# A nanobody interface on a polymerase nucleotidyl transferase domain

The target is a polymerase nucleotidyl transferase domain-containing protein from Pseudomonadota. Its site is a mostly helical surface, bordered by loops and a strand, and the binder is a 125-residue nanobody. All structures and effects on binding described here come from computational prediction, not laboratory measurement.

Target: MYKGWPMIDLREKDRKAICALAASIFPKGAEIWAYGSRVKGTNHDTSDLDLVVRFPEQQSRAEGFSQLADFIEALRDSNIPIIVQVMAWHGIPEHFKTNIQSCYQVLWPVGSDDHG

Starting binder: EVQLLESGGGLVQPGGSLRLSCAASGFTVRDYLMSWVRQAPGKGPEWVSGIEPGDGSPYYARSVKGRFTISRDNSKNTLYLQMNSLRAEDTAVYYCARESDDDRSYSITELLDYRGQGTLVTVSS

Here is the predicted structure of the unmutated complex.
Amino acid sequence: MYKGWPMIDLREKDRKAICALAASIFPKGAEIWAYGSRVKGTNHDTSDLDLVVRFPEQQSRAEGFSQLADFIEALRDSNIPIIVQVMAWHGIPEHFKTNIQSCYQVLWPVGSDDHG
Amino acid sequence: EVQLLESGGGLVQPGGSLRLSCAASGFTVRDYLMSWVRQAPGKGPEWVSGIEPGDGSPYYARSVKGRFTISRDNSKNTLYLQMNSLRAEDTAVYYCARESDDDRSYSITELLDYRGQGTLVTVSS
């Protein structure tokens, strides 16, 4: 679907806030994918936003744990009015990965939407 | 054969300090990512701190940064957590954990598969 810019049902203000936090916390080469109802178009205004963080291959494991903890805390301290659920890609079950891969959008970095 | 034995927990007043120890056997602490994970009553496990294999670069969750210090003594094969300026929110069972051999996971649940019995820290007036 070439005409897709990221199609996540999310206020632009909240998208910008999440992306700013991600840019301040995660290293170059990391990505945040959105999945779930807000990507499938089955959500309502109070639905959770489901995110998964993908670290680059060379990422220090301890640093990754620290970055995830910081991101989750920063989201809780923000003024984003919905629950943002965050997981790391690495270590979730394979069937869960397959389900996410069937329907996702790259939330961060900006402009990384690649459905072509 | 991998064993981890946590000690040093206890009852302490807010603002107090404790030093946790973790004696390891069956592996060399320097060779693995070692972590402290805590679990408060009625809550899910929380990653607190980790120390890299080799060079020993330490990392901390924001909630403990500046108050807790992770370290290790390779000659004693022992991991430590110095906990200062303790708060009621720090009350939890603290676990010493080793990463799995083949795991590139950031799953706290998988860290708990390679943990000791835990040591209880209670911060109360």
């Amino acid at each position: 679907m070439y005409k897709g810019w990221p199609m996540i049902d999310l206020r632009e203000k909240d998208r910008k806030a999440i992306c700013a936090l991600a840019a301040s916390i995660f290293p170059k080469g990391a990505e945040i994918w959105a999945y779930g109802s807000r990507v499938k178009g089955t959500n309502h205004d109070t639905s959770d936003l489901d995110l998964v963080v993908r670290f680059p291959e060379q990422q220090s494991r301890a640093e990754g744990f620290s970055q995830l903890a910081d991101f989750i805390e920063a989201l809780r301290d923000s003024n984003i009015p919905i629950i943002v659920q965050v997981m790391a890609w690495h270590g979730i079950p394979e069937h869960f990965k397959t389900n996410i891969q069937s329907c996702y959008q790259v939330l961060w970095p900006v402009g990384s939407d690649d459905h072509g | 054969e991998v064993q981890l034995l946590e000690s040093g927990g206890g009852l302490v007043q807010p603002g107090g300090s404790l030093r946790l120890s973790c004696a390891a056997s069956g592996f060399t602490v320097r060779d693995y990512l070692m972590s402290w994970v805590r679990q408060a009553p009625g809550k899910g496990p929380e990653w607190v701190s980790g120390i890299e294999p080799g060079d020993g670069s330490p990392y901390y969750a924001r909630s403990v940064k500046g108050r807790f210090t992770i370290s290790r003594d390779n000659s004693k094969n022992t991991l430590y957590l110095q906990m200062n300026s303790l708060r009621a929110e720090d009350t939890a069972v603290y676990y010493c954990a080793r990463e799995s051999d083949d795991d590139r996971s950031y799953s706290i649940t998988e860290l708990l598969d390679y943990r000791g019995q835990g040591t209880l820290v209670t911060v109360s007036s």

Numbering is sequential along each chain, not by an antibody scheme. The site spans target Gln59 to Glu73, with Phe55, Ala88, His90 and Gly91 alongside. Every mutation is in the binder, and each mutant is built on and compared with the reference, the best design so far.

## CDR3 and CDR1 around target Arg61 and Phe65

Arg104Lys, in CDR3, is examined first, and predicted binding is essentially unaffected. The arginine sits close to the like charge of target Arg61, whereas lysine only grazes target Arg61 and His90. Easing this apparent repulsion brings no evident benefit, and the starting design remains the reference.

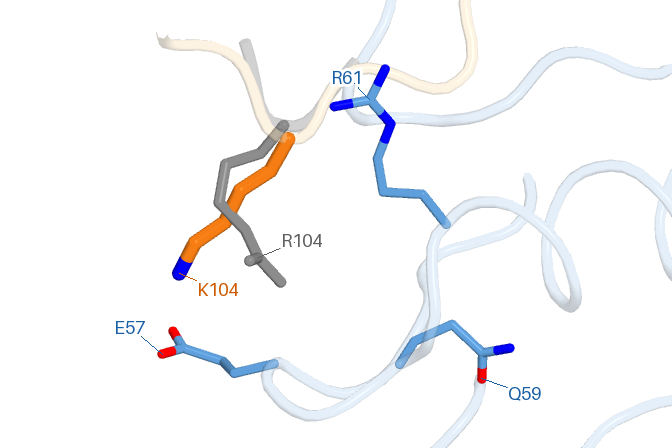
Arg104Lys is shown with the old side chain gray, the new one orange, and target Glu57, Gln59 and Arg61 blue. In every panel, a dashed line is a polar contact in that particular model; the text follows the consensus of the predictions, so the two can differ.

In the modelled complex, Ser105Glu is a strongly affinity-reducing change. This CDR3 serine makes a backbone hydrogen bond to target Arg61, and the glutamate mutant cannot be placed reliably on the target. The added length or charge may keep the loop from seating.

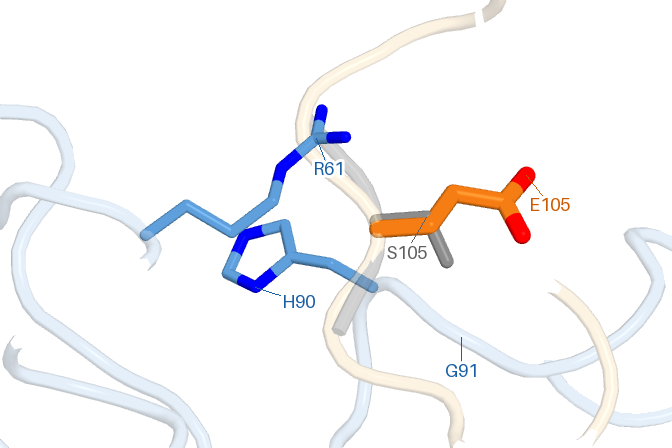
Ser105Glu is shown with target Arg61, His90 and Gly91.

Prediction places Leu33Tyr far below the reference. The CDR1 leucine rests against target Arg61, Ala62 and Phe65, while tyrosine leaves the binding mode uncertain. A larger ring with a polar tip probably fits poorly against this part of the helix.

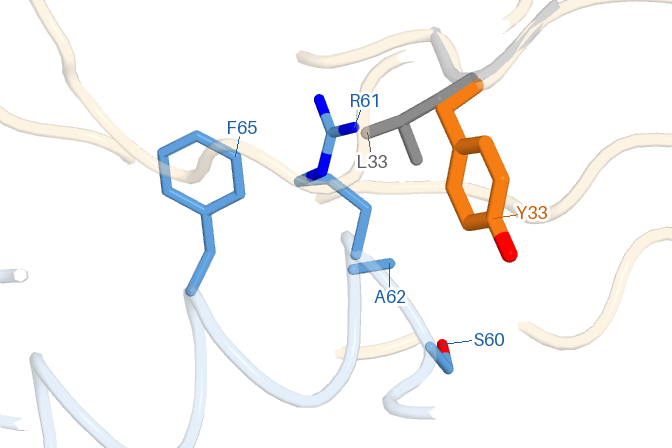
Leu33Tyr is overlaid on the earlier pose, with target Ser60, Arg61, Ala62 and Phe65.

For Tyr106Arg, the prediction is much weaker binding. The CDR3 tyrosine lies against target Phe55, Arg61, Gly64, Phe65, Leu68, Ala88 and His90, and no dependable complex emerges with arginine. This largely nonpolar patch likely suits an aromatic ring better than a flexible, charged chain.

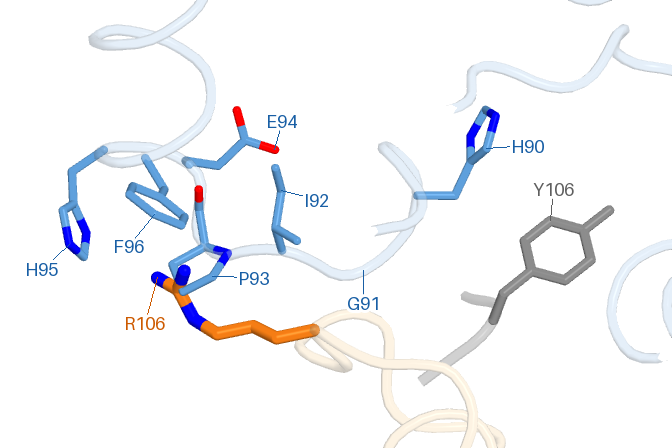
Tyr106Arg is overlaid on the earlier pose, with target His90 through Phe96.

After Ser105Gln, the binder is expected to lose affinity. Its placement becomes uncertain, and with it the backbone bond to target Arg61. Glutamine resembles glutamate in size but is neutral and costs less, suggesting that both bulk and negative charge are unwelcome.

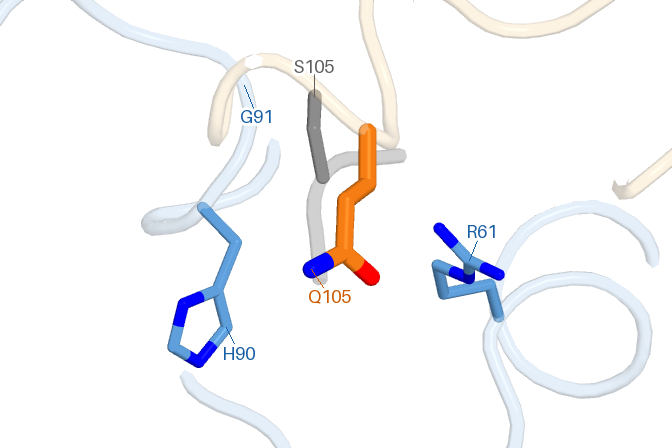
Ser105Gln is shown with target Arg61, His90 and Gly91.

Next Asp103Ser is examined, and it enhances predicted binding. This CDR3 position keeps its backbone hydrogen bond to target Arg61, while binder Arg104 no longer crowds that residue's charge. Arg104Lys gave similar relief without a gain, so the small, neutral serine may instead help by changing how the loop settles. The mutant becomes the reference.

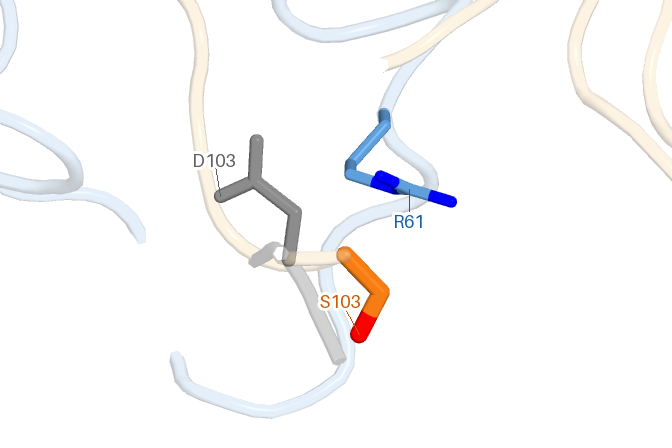
Asp103Ser is shown with target Arg61.

Tyr106Asp is computed to be a strongly affinity-reducing change. The ring's broad contact around target Phe65 and Leu68 gives way to an unresolved binding mode. Aspartate presumably covers too little of the patch and is costly to withdraw from water.

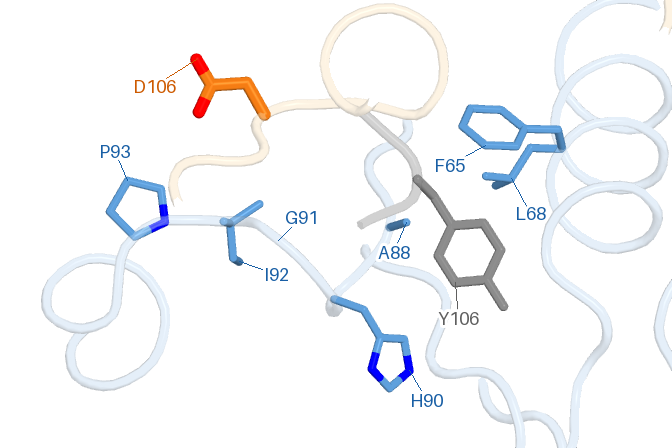
Tyr106Asp is overlaid on the earlier pose, with target Phe65, Leu68, Ala88 and His90.

## CDR2 and the flanks of CDR3

Modelling ranks Glu52Asp above the reference, and it is carried forward. The CDR2 glutamate hydrogen bonds to target Ser60 and the backbone of target Arg61 and Ala62, and also leans on Ala62. Aspartate keeps the bonds to Ser60 and Ala62, and binder Tyr59 gains contact with target Ser60. The shorter acid may fit better at the start of the helix, where exposed backbone amides favor a carboxylate.

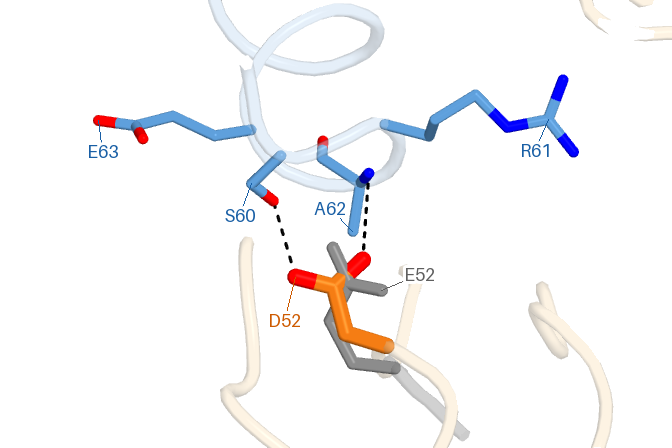
Glu52Asp is shown with target Ser60, Arg61, Ala62 and Glu63.

For Arg104Lys on this reference, the prediction is stronger binding, and the lysine is kept. Both side chains only brush target Arg61 and His90, and binder Tyr59 loses its contact with target Ser60, so the contacts do not explain the gain. The same mutation was neutral earlier, suggesting that its effect depends on the surrounding sequence.

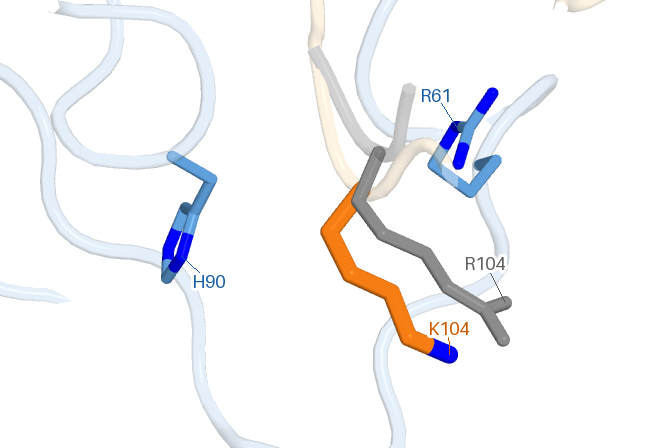
Arg104Lys is shown with target Arg61 and His90.

After Tyr106Val, a large loss in affinity is expected. Where tyrosine reaches across target Phe65, Leu68 and Ala88, valine yields no trustworthy pose. Hydrophobicity alone appears insufficient, and the size and flat shape of the ring probably matter.

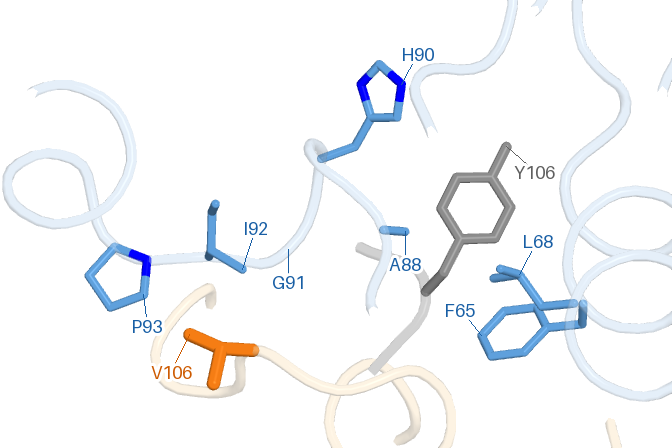
Tyr106Val is overlaid on the earlier pose, with target Phe65, Leu68, Ala88 and His90.

When Asp113Ala is examined, predicted binding is greatly diminished. Neither residue at this CDR3 position holds a lasting target contact, yet binder Asp52 loses its bond to the backbone of target Ala62. The effect seems indirect, perhaps through the shape of the binding loops.

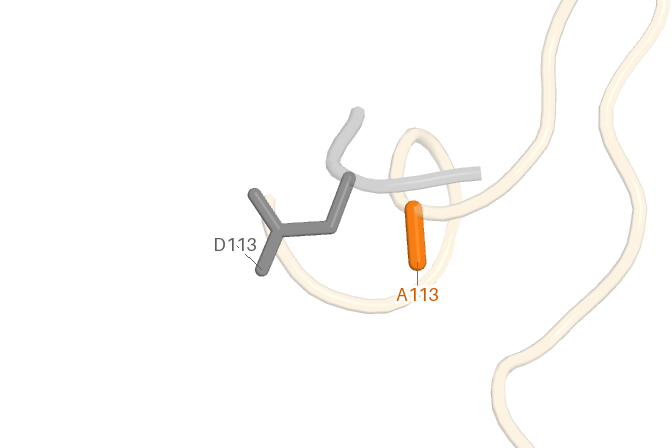
Asp113Ala is shown with no target residue close enough to draw.

In the modelled complex, Tyr59Lys is a sharply affinity-reducing change. The CDR2 tyrosine covers target Ala62 and Glu63, and the lysine mutant has no well-defined placement. Although lysine could in principle pair with that glutamate, ring packing appears to be worth more.

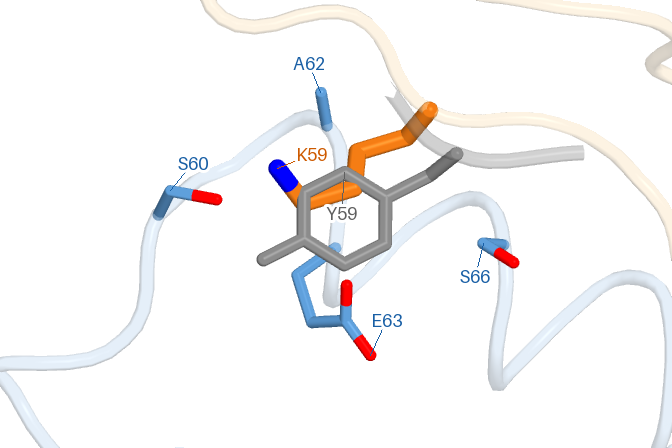
Tyr59Lys is shown with target Ser60, Ala62, Glu63 and Ser66.

Prediction places the combination of Leu33Val, Asp52Val and Tyr59Asn far below the reference. The original residues all meet target Ala62, and without them no reliable complex is found. Reduced packing and the loss of the hydrogen-bonding acid are plausible causes, but their shares cannot be separated.

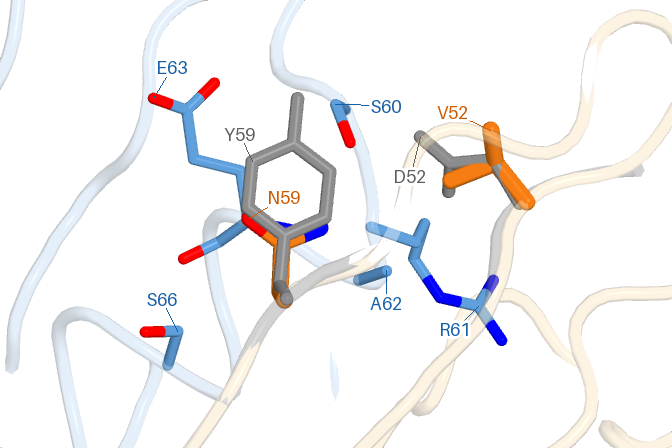
Tyr59Asn and Asp52Val are overlaid on the earlier pose, with target Ser60 through Glu63 and Ser66.

## The salt bridge and surrounding loops

For Glu99Met, the prediction is weaker binding. The CDR3 glutamate forms a salt bridge with target Arg61, whereas methionine lies against target Phe65. The new nonpolar contact apparently does not repay the lost charge pair.

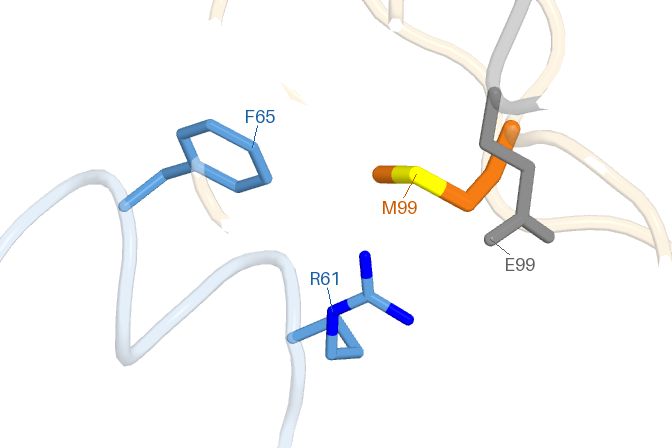
Glu99Met is shown with target Arg61 and Phe65.

After Asp52Glu, Lys104Arg and Thr109Glu together, the binder is expected to lose affinity. Binder Glu52 regains its bond to the target Arg61 backbone and its packing against target Ala62. Position 104 still only skims the target, and position 109 in CDR3 has no persistent contact either way. The loss is consistent with undoing two earlier gains and says little about Thr109Glu itself.

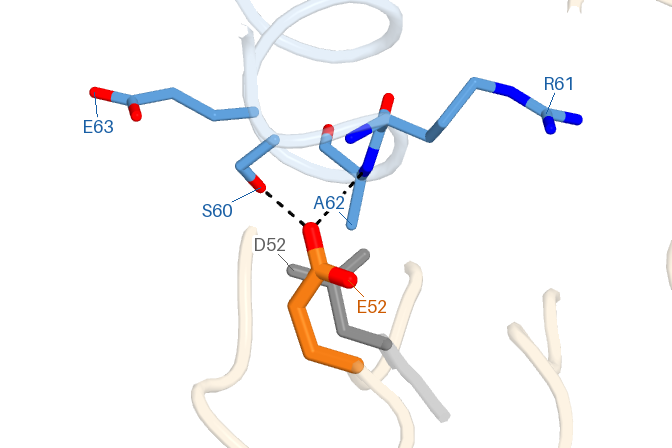
Asp52Glu is shown with target Ser60, Arg61, Ala62 and Glu63.

Here Ser105Asp is examined, and it greatly diminishes predicted binding. The backbone bond to target Arg61 disappears, leaving glancing contact with target Arg61, Phe65, His90 and Gly91. Both acids fare worse than glutamine, which points to a charge penalty on top of a preference for small size.

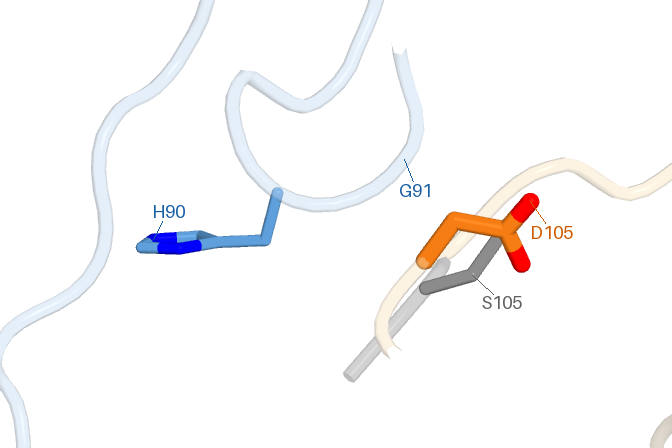
Ser105Asp is shown with target His90 and Gly91.

Together, Asp55Glu in CDR2 and Asp102Gly and Thr109Glu in CDR3 are computed to enhance affinity, and all are kept. None of these positions steadily touches the target before or after. Their contacts therefore offer no explanation, and no single mutation can take the credit.

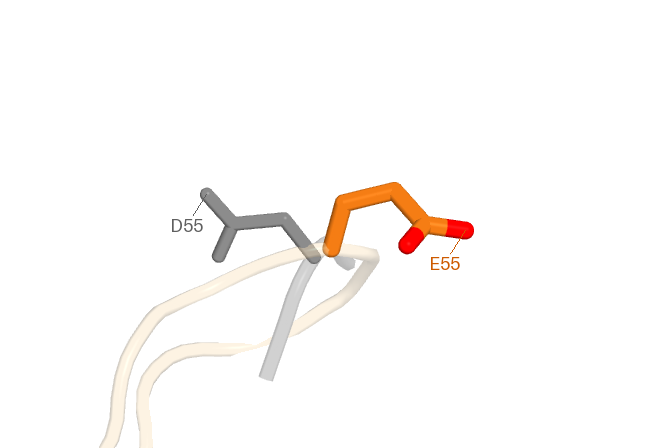
Asp55Glu is shown with no target residue close enough to draw.

## The assembled interface

This last mutant is the best design overall, carrying Glu52Asp, Asp55Glu, Asp102Gly, Asp103Ser, Arg104Lys and Thr109Glu. It is predicted to bind far better than the start, with moderate confidence in the modelled interface.

Final binder: EVQLLESGGGLVQPGGSLRLSCAASGFTVRDYLMSWVRQAPGKGPEWVSGIDPGEGSPYYARSVKGRFTISRDNSKNTLYLQMNSLRAEDTAVYYCARESDGSKSYSIEELLDYRGQGTLVTVSS

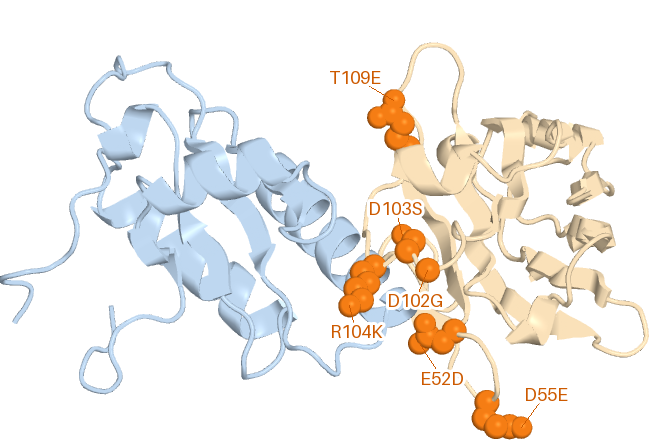
The final complex is shown with the target pale blue, the binder pale orange and the side chains that differ from the start as orange spheres.

The predictions favor a binder that covers target Phe65 with nonpolar side chains and meets target Arg61 with polar groups. Binder Tyr106 supplies a broad aromatic contact, supported by Leu33, Trp47 and Leu111. Binder Glu99 provides the salt bridge, while small, neutral serines at 103 and 105 make backbone bonds.

At the start of the target helix, they favor a short acid at binder position 52 and tyrosine at 59, which in the final model also hydrogen bonds to target Glu63. Binder framework residues Tyr60 and Arg62 add backbone bonds to target Ser66 and Asp70, although, like Trp47 and Leu111, they are untested by mutation. Lysine is preferred at binder position 104 once Ser103 and Asp52 are present.

The predictions disfavor charged or small replacements for binder Tyr106, larger or acidic residues at 105, a bulky ring at 33, lysine at 59 and loss of the acid at 99. They also favor keeping binder Asp113, even though it makes no steady contact with the target.